Shaping a minibinder against a kinase-like protein

The target was a kinase-like protein from Dethiobacter alkaliphilus, possibly a single domain of it.

Target sequence: MELRVCLFIGIPASGKSSWAQKLLRENPKKFSYLSSDEIRESVFGDVANMSHNALVFQIMKDRMITALENERSVILDATFVKASERQPFIQLAKELEAQVMAYYIKTDLGEALQRNENRKRRVPAEVIRQRLKDVEEPAPAEGFDRIVTIDSKVGIN

Starting binder sequence: MKELRVRLEYEVNGKKTVVDIYLDEQGSKTIKIPAKGLSQDDVRKILKKAESDFEKILEKYKQ

The two are predicted to dock like this:
Amino acid sequence: MELRVCLFIGIPASGKSSWAQKLLRENPKKFSYLSSDEIRESVFGDVANMSHNALVFQIMKDRMITALENERSVILDATFVKASERQPFIQLAKELEAQVMAYYIKTDLGEALQRNENRKRRVPAEVIRQRLKDVEEPAPAEGFDRIVTIDSKVGIN
Amino acid sequence: MKELRVRLEYEVNGKKTVVDIYLDEQGSKTIKIPAKGLSQDDVRKILKKAESDFEKILEKYKQ
């Protein structure tokens, strides 16, 4: 009982895809991995093409339904920084009786900017800054059964 | 059911971190892990242990 929809939440270059891929590698036969960047690349040939976001999210929802109907849990890898972006997936997961989990990768702005400069495909720094301003931290009231926040800004030694 | 809050302390590679776990009245669980200076593998180990420890506490709390 145990089908899960896992939303990975974080600004661009937060490292959230690395976290999502690790979960997938530990459970390769139990999870379908759905990435908005991979859908943009495969459907439109351009990861940076944001002009079709509604279609991208609809494709993600359609593939999520198929995965859950085939008894596979789902990893959703998109930025998901706004609650309005998360709500349709949370609602759909609940309608399909899956547990809904958030993995919020809370990253310092400086770390994200540094990581972005070292990537082959970089986004403009102002996009990262704007998405950070857009962040609405995931909350239980949205319908999550579990929220894991990994906060690289805070450590206790 | 009232909200339950648990604070667990772990040490990995000589560094200490304090994990907060909340269980609200609707049964939603929130786990907060301070991760500065920890590798992804270290954080994953802490998460697994914290979930296990919380489950043991929850079993005792419900008895």

All structures and binding effects described here were computed and should be read as predictions, not laboratory measurements.

Step 1 made the swaps K29W+I33V+Q40K+E51A in the starting binder, which served as the template (the best design so far). Binder K29 and I33 had paired with a target strand through their backbones, Q40 had contacted target S18 and W19, and E51 had formed a salt bridge with target R146. The swaps greatly weakened predicted binding. No reliable bound arrangement emerged to show which was responsible, and all were dropped.

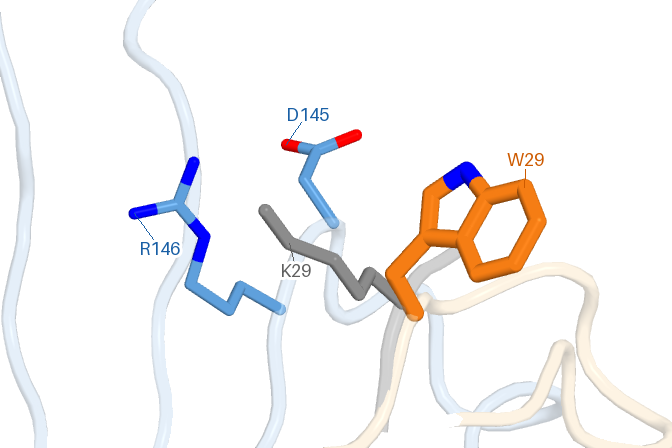
K29W overlaid on the earlier pose near target D145 and R146, with the old side chain gray, the new one orange and target residues blue. The close-ups each come from a single predicted structure, whose polar contacts are dashed; the text goes by what most predictions agree on, which may be fewer bonds.

Step 2 tried R44K in the binder's helix, where arginine had rested against target W19 and K22. With R44K, the modelled complex seemed about as tightly bound, and the template stayed. The lysine left W19, kept K22 and formed a salt bridge with target E26, perhaps an even trade.

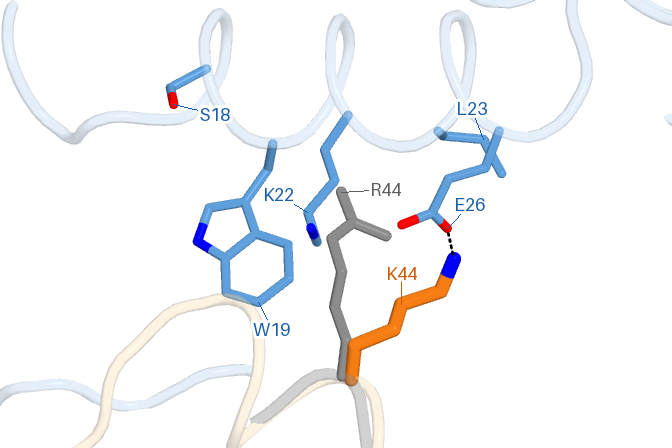
R44K with target S18, W19, K22, L23 and E26.

Step 3 tried K29I. The lysine had made backbone hydrogen bonds with target D145 and I147 while lying against the positively charged target R146. The consequence was better predicted binding, and this variant became the template. Isoleucine kept the backbone bonds and the R146 contact, so the gain probably came from removing repulsion between like charges. Binder K48 also gained a salt bridge with target E26.

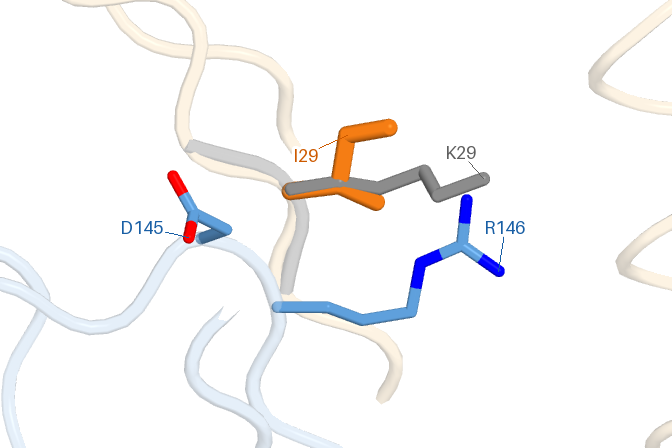
K29I with target D145 and R146.

Step 4 tried K32T+Q40L+D42E+E51Q. Binder K32 had grazed target T149, Q40 had hydrogen-bonded to target S18, D42 had lacked a regular partner, and E51 had paired with target R146. What these swaps produced was much weaker predicted binding, and they were dropped. The binder could not be placed with confidence. As in step 1, both Q40 and E51 had been replaced, which made their polar contacts suspects.

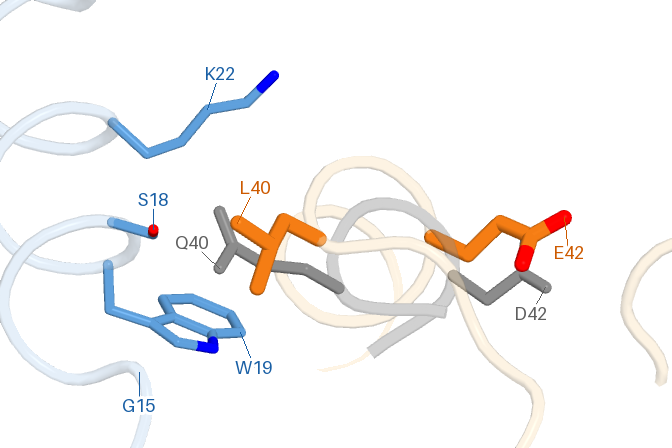
Q40L and D42E with target G15, S18, W19 and K22.

Step 5 tried K16V+I29R+T30W+P34F. Binder K16 had brushed the target's tail, while I29, T30 and P34 had lain against target R146, I147 and V154, respectively. Predicted binding after these swaps was sharply reduced, and the template stayed. Binder W30 added a hydrogen bond to target T149 and F34 reached target D151, but I31 lost its contact with target V148. R29 also put a positive charge back beside target R146, a plausible part of the cost.

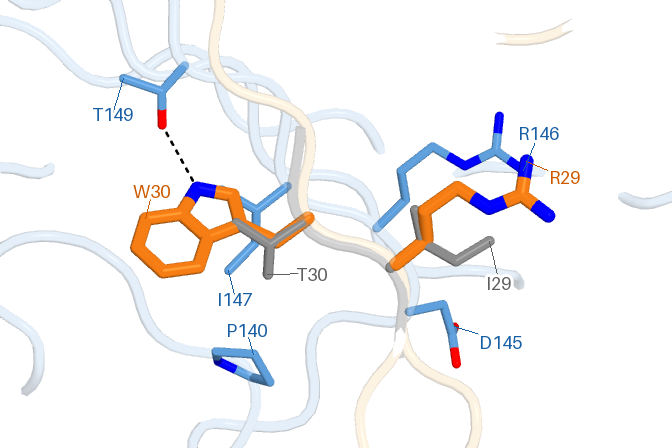
I29R and T30W with target P140, D145, R146, I147 and T149.

Step 6 tried V43L, at a helix position touching target W19 and I150. V43L had essentially no effect on predicted binding and was not kept. Leucine held W19 but lost I150, which binder A35 now touched, possibly compensating.

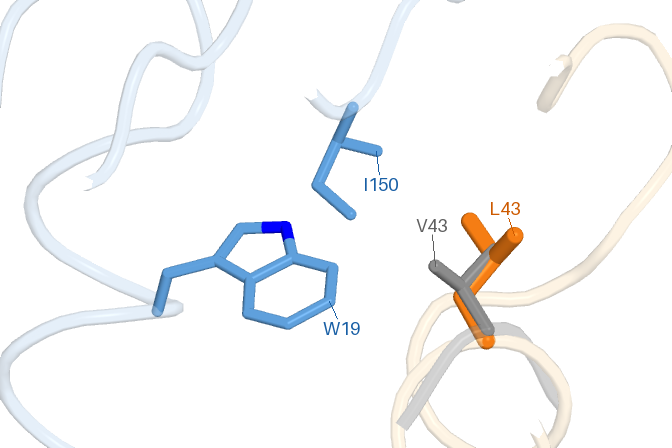
V43L with target W19 and I150.

Step 7 tried T17S+I29L+R44M+K48I. Binder T17 had skimmed target I156, I29 had leaned on target R146, and both R44 and K48 had formed salt bridges with target E26. With these swaps, the computed complex seemed about as tightly bound, and the template stayed. L29 kept the isoleucine's contacts, and M44 lay against target W19 and K22. The E26 bridges vanished, suggesting that they were dispensable or that new contacts from binder K36 offset their loss.

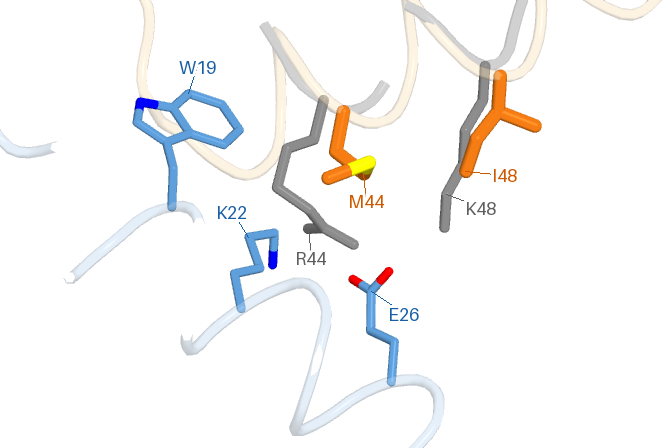
R44M and K48I with target W19, K22 and E26.

Step 8 tried S28R+K32Q+Q40H+R44M. Binder S28 had hydrogen-bonded to the backbone of target F144, K32 had grazed target T149, and Q40 and R44 had faced the target helix around W19. Predicted binding held, and the swaps were not kept. R28 bonded to the backbone of target P140 instead, H40 kept target W19 but lost S18, and M44 lost target E26 but reached L23. Gains and losses may have cancelled.

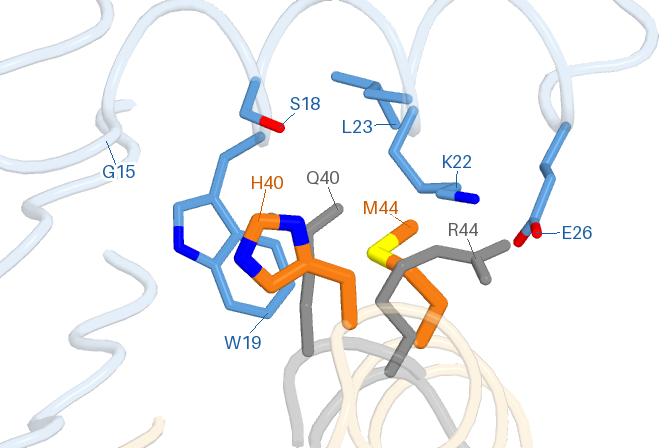
R44M and Q40H with target G15, S18, W19, K22, L23 and E26.

Step 9 tried S28A, at the serine that had bonded to the backbone of target F144. What S28A produced was essentially unaltered predicted binding, so serine stayed. Alanine, lacking a hydroxyl, made only glancing contacts, which suggested that this hydrogen bond contributed little.

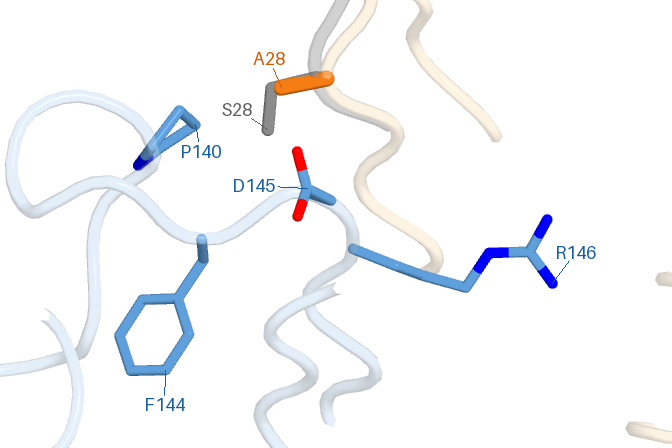
S28A with target P140, F144, D145 and R146.

Step 10 tried K2P+K32H+L38F+R44V. Binder K2 and L38 had made no lasting target contact, K32 had only grazed target T149, and R44 had touched target W19, K22 and E26. Predicted binding after these swaps was improved, and all four joined K29I in the template. H32 settled against target T149 and D151 and hydrogen-bonded to D151. V44 gave up the salt bridge and lay against target K22 and L23, while P2 and F38 stayed off the interface. The histidine's new bond and the valine's nonpolar fit were plausible contributors, but neither swap was tested alone.

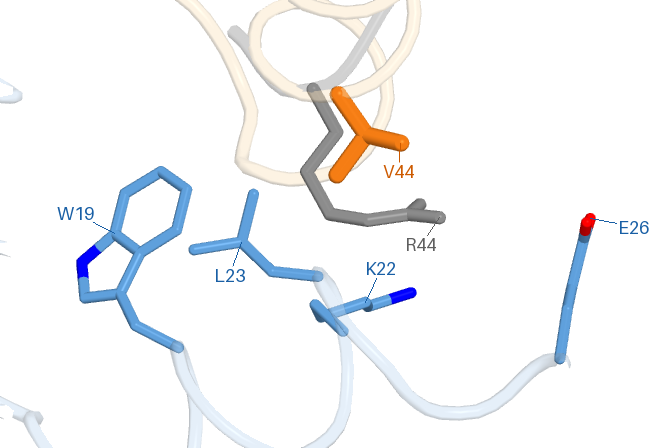
R44V with target W19, K22, L23 and E26.

Step 11 tried I33N+L47V+K48H+E51Q. Binder I33 had made backbone bonds with target T149 and D151, L47 had covered target V148, and K48 and E51 had paired with target E26 and R146, respectively. The swaps severely weakened predicted binding and were discarded. No dependable complex was obtained. E51 had again lost its charge, although a polar asparagine in the strand or a shorter side chain at 47 could also have hurt.

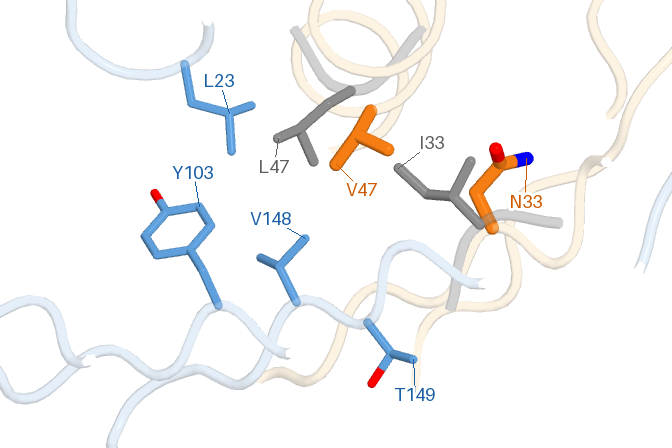
I33N and L47V overlaid on the earlier pose, with target L23, Y103, V148 and T149.

Step 12 tried K16F, where lysine had brushed target I156. With K16F, the modelled complex seemed about as tightly bound, and lysine stayed. The ring likewise scarcely reached I156, although binder V18 gained contact with it. Position 16 was probably too peripheral to matter much.

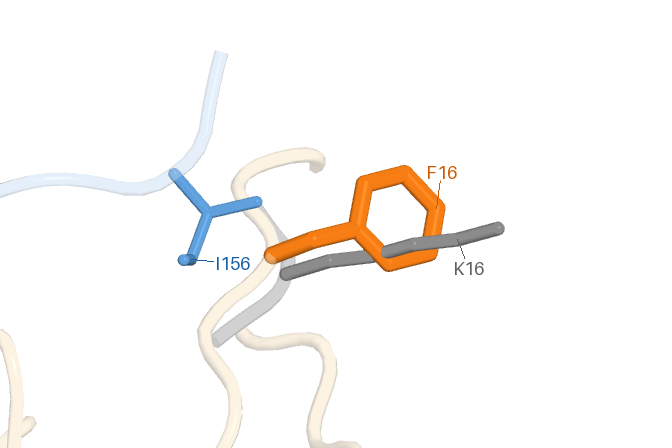
K16F with target I156.

Step 13 tried E3P+D20K+Q40L+V43L. Binder E3 and D20 had been off the interface, Q40 had contacted target S18, W19 and K22, and V43 had touched target W19 and I150. Here predicted binding held, and the template stayed. Both leucines touched W19, and L40 rested on S18 without a hydrogen bond, while binder I33 and A35 took over contact with I150. Nonpolar contact apparently sufficed, making Q40L a less likely explanation for step 4.

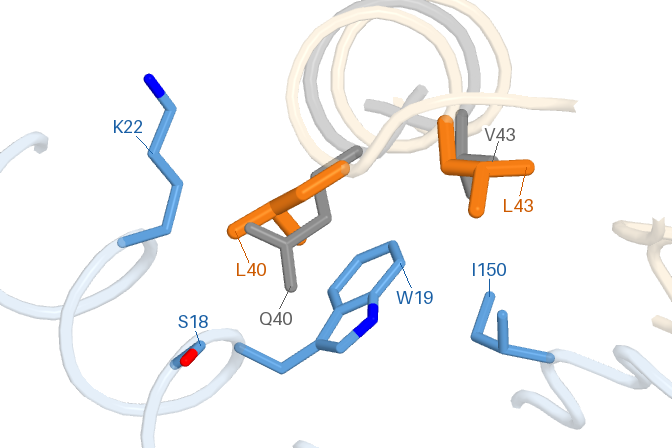
Q40L and V43L with target S18, W19, K22 and I150.

Step 14 tried K15I+I29V+I33V+L47P. Binder K15 had lacked a target partner, I29 and I33 had paired with the target strand, and L47 had covered target V148. What these swaps produced was weaker predicted binding, and they were dropped. Both valines kept the backbone pairing, and P47 touched target W19 and V148, but binder Q40, V43 and K48 each lost a contact. Proline cannot donate a backbone hydrogen bond and may have distorted the helix carrying them.

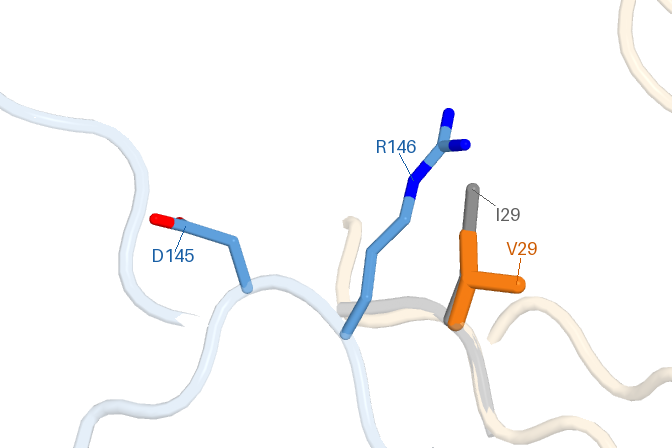
I29V with target D145 and R146.

Step 15 tried D24L+P34V+L47E+K48N. Binder D24 had skimmed target P140, P34 had touched target V154 and G155, L47 had covered target V148, and K48 had paired with target E26. Predicted binding after these swaps was reduced, and the template stayed. L24 and V34 gained contacts, but E47 hardly reached V148, N48 lost E26, and binder A35 and K36 lost their backbone bonds to V154. A charge facing a nonpolar patch and a looser hold on the target's tail were both possible causes.

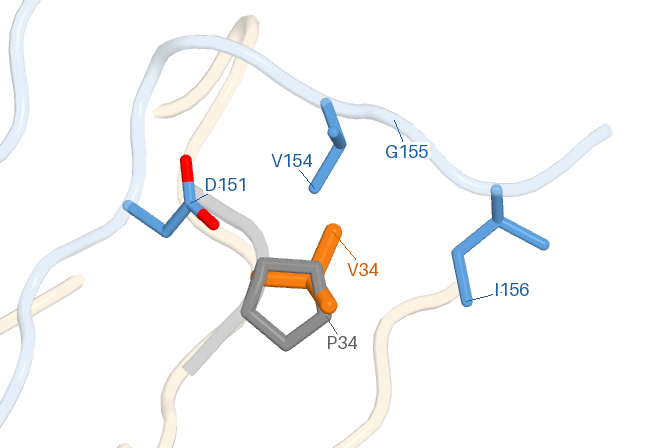
P34V with target D151, V154, G155 and I156.

Step 16 tried S28G+L47K+E51R+E55D. Binder S28 had contacted target P140 and F144, L47 had covered target V148, and both glutamates had formed salt bridges with target R146. The swaps greatly weakened predicted binding and were discarded. The binder's placement became uncertain, so contacts offered no explanation. In the earlier arrangement, R51 would probably have repelled target R146, and K47 would have suited target V148 poorly.

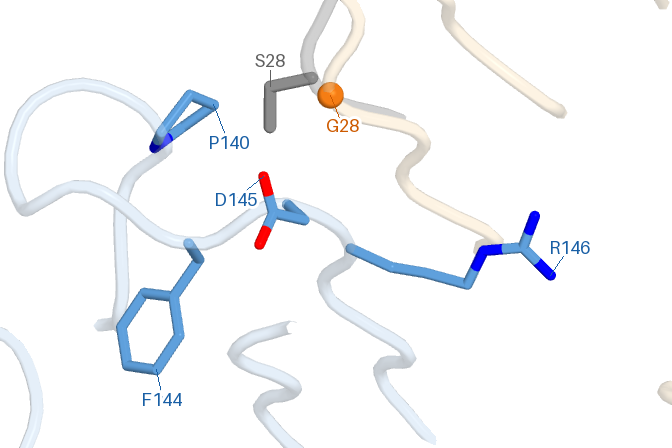
S28G overlaid on the earlier pose, with target P140, F144, D145 and R146.

Step 17 tried K36Y, where the loop lysine had touched target V154 and shared a backbone bond with it. With K36Y, the computed complex seemed about as tightly bound, and lysine stayed. Tyrosine kept both interactions and added contact with target S152, suggesting that the backbone mattered more here than the side chain.

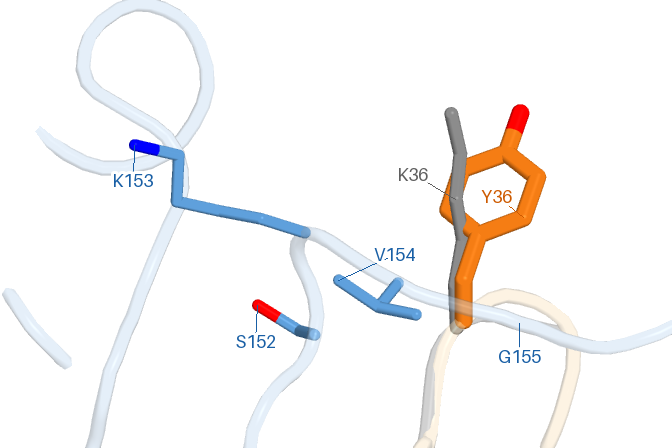
K36Y with target S152, K153, V154 and G155.

The best design was the template from step 10, carrying K2P+K29I+K32H+L38F+R44V. Its predicted binding was far better than that of the starting binder, and its interface was modelled with confidence.

Final binder sequence: MPELRVRLEYEVNGKKTVVDIYLDEQGSITIHIPAKGFSQDDVVKILKKAESDFEKILEKYKQ

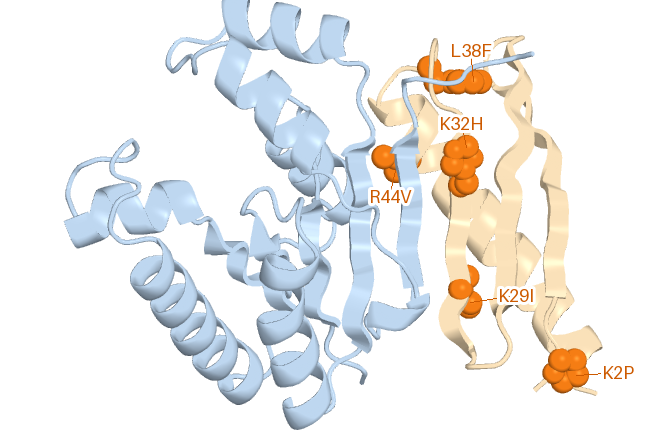
The final complex, with the target pale blue, the binder pale orange and side chains that differ from the start as orange spheres.

The predictions favored a binder whose residues 29 to 36 paired, backbone to backbone, with the target stretch from D145 to V154. Position 29 did best with an uncharged, nonpolar side chain such as isoleucine beside target R146, the only gain traced to a single swap. Histidine at 32, bonding to target D151, belonged to the other improvement.

On the binder's helix, the predictions favored leucine at 47 over target V148, and glutamates at 51 and 55 facing target R146. Every variant that replaced L47 fared worse, and every one that replaced E51 lost a reliable bound arrangement, though always alongside other swaps. Binder positions 40, 43 and 44 covered the target helix around W19 and K22 and accepted several side chains, with glutamine, valine and valine in the best design. The changes to avoid, by these predictions, were positive charge near target R146, loss of the acid at 51, and proline or a charged residue at 47.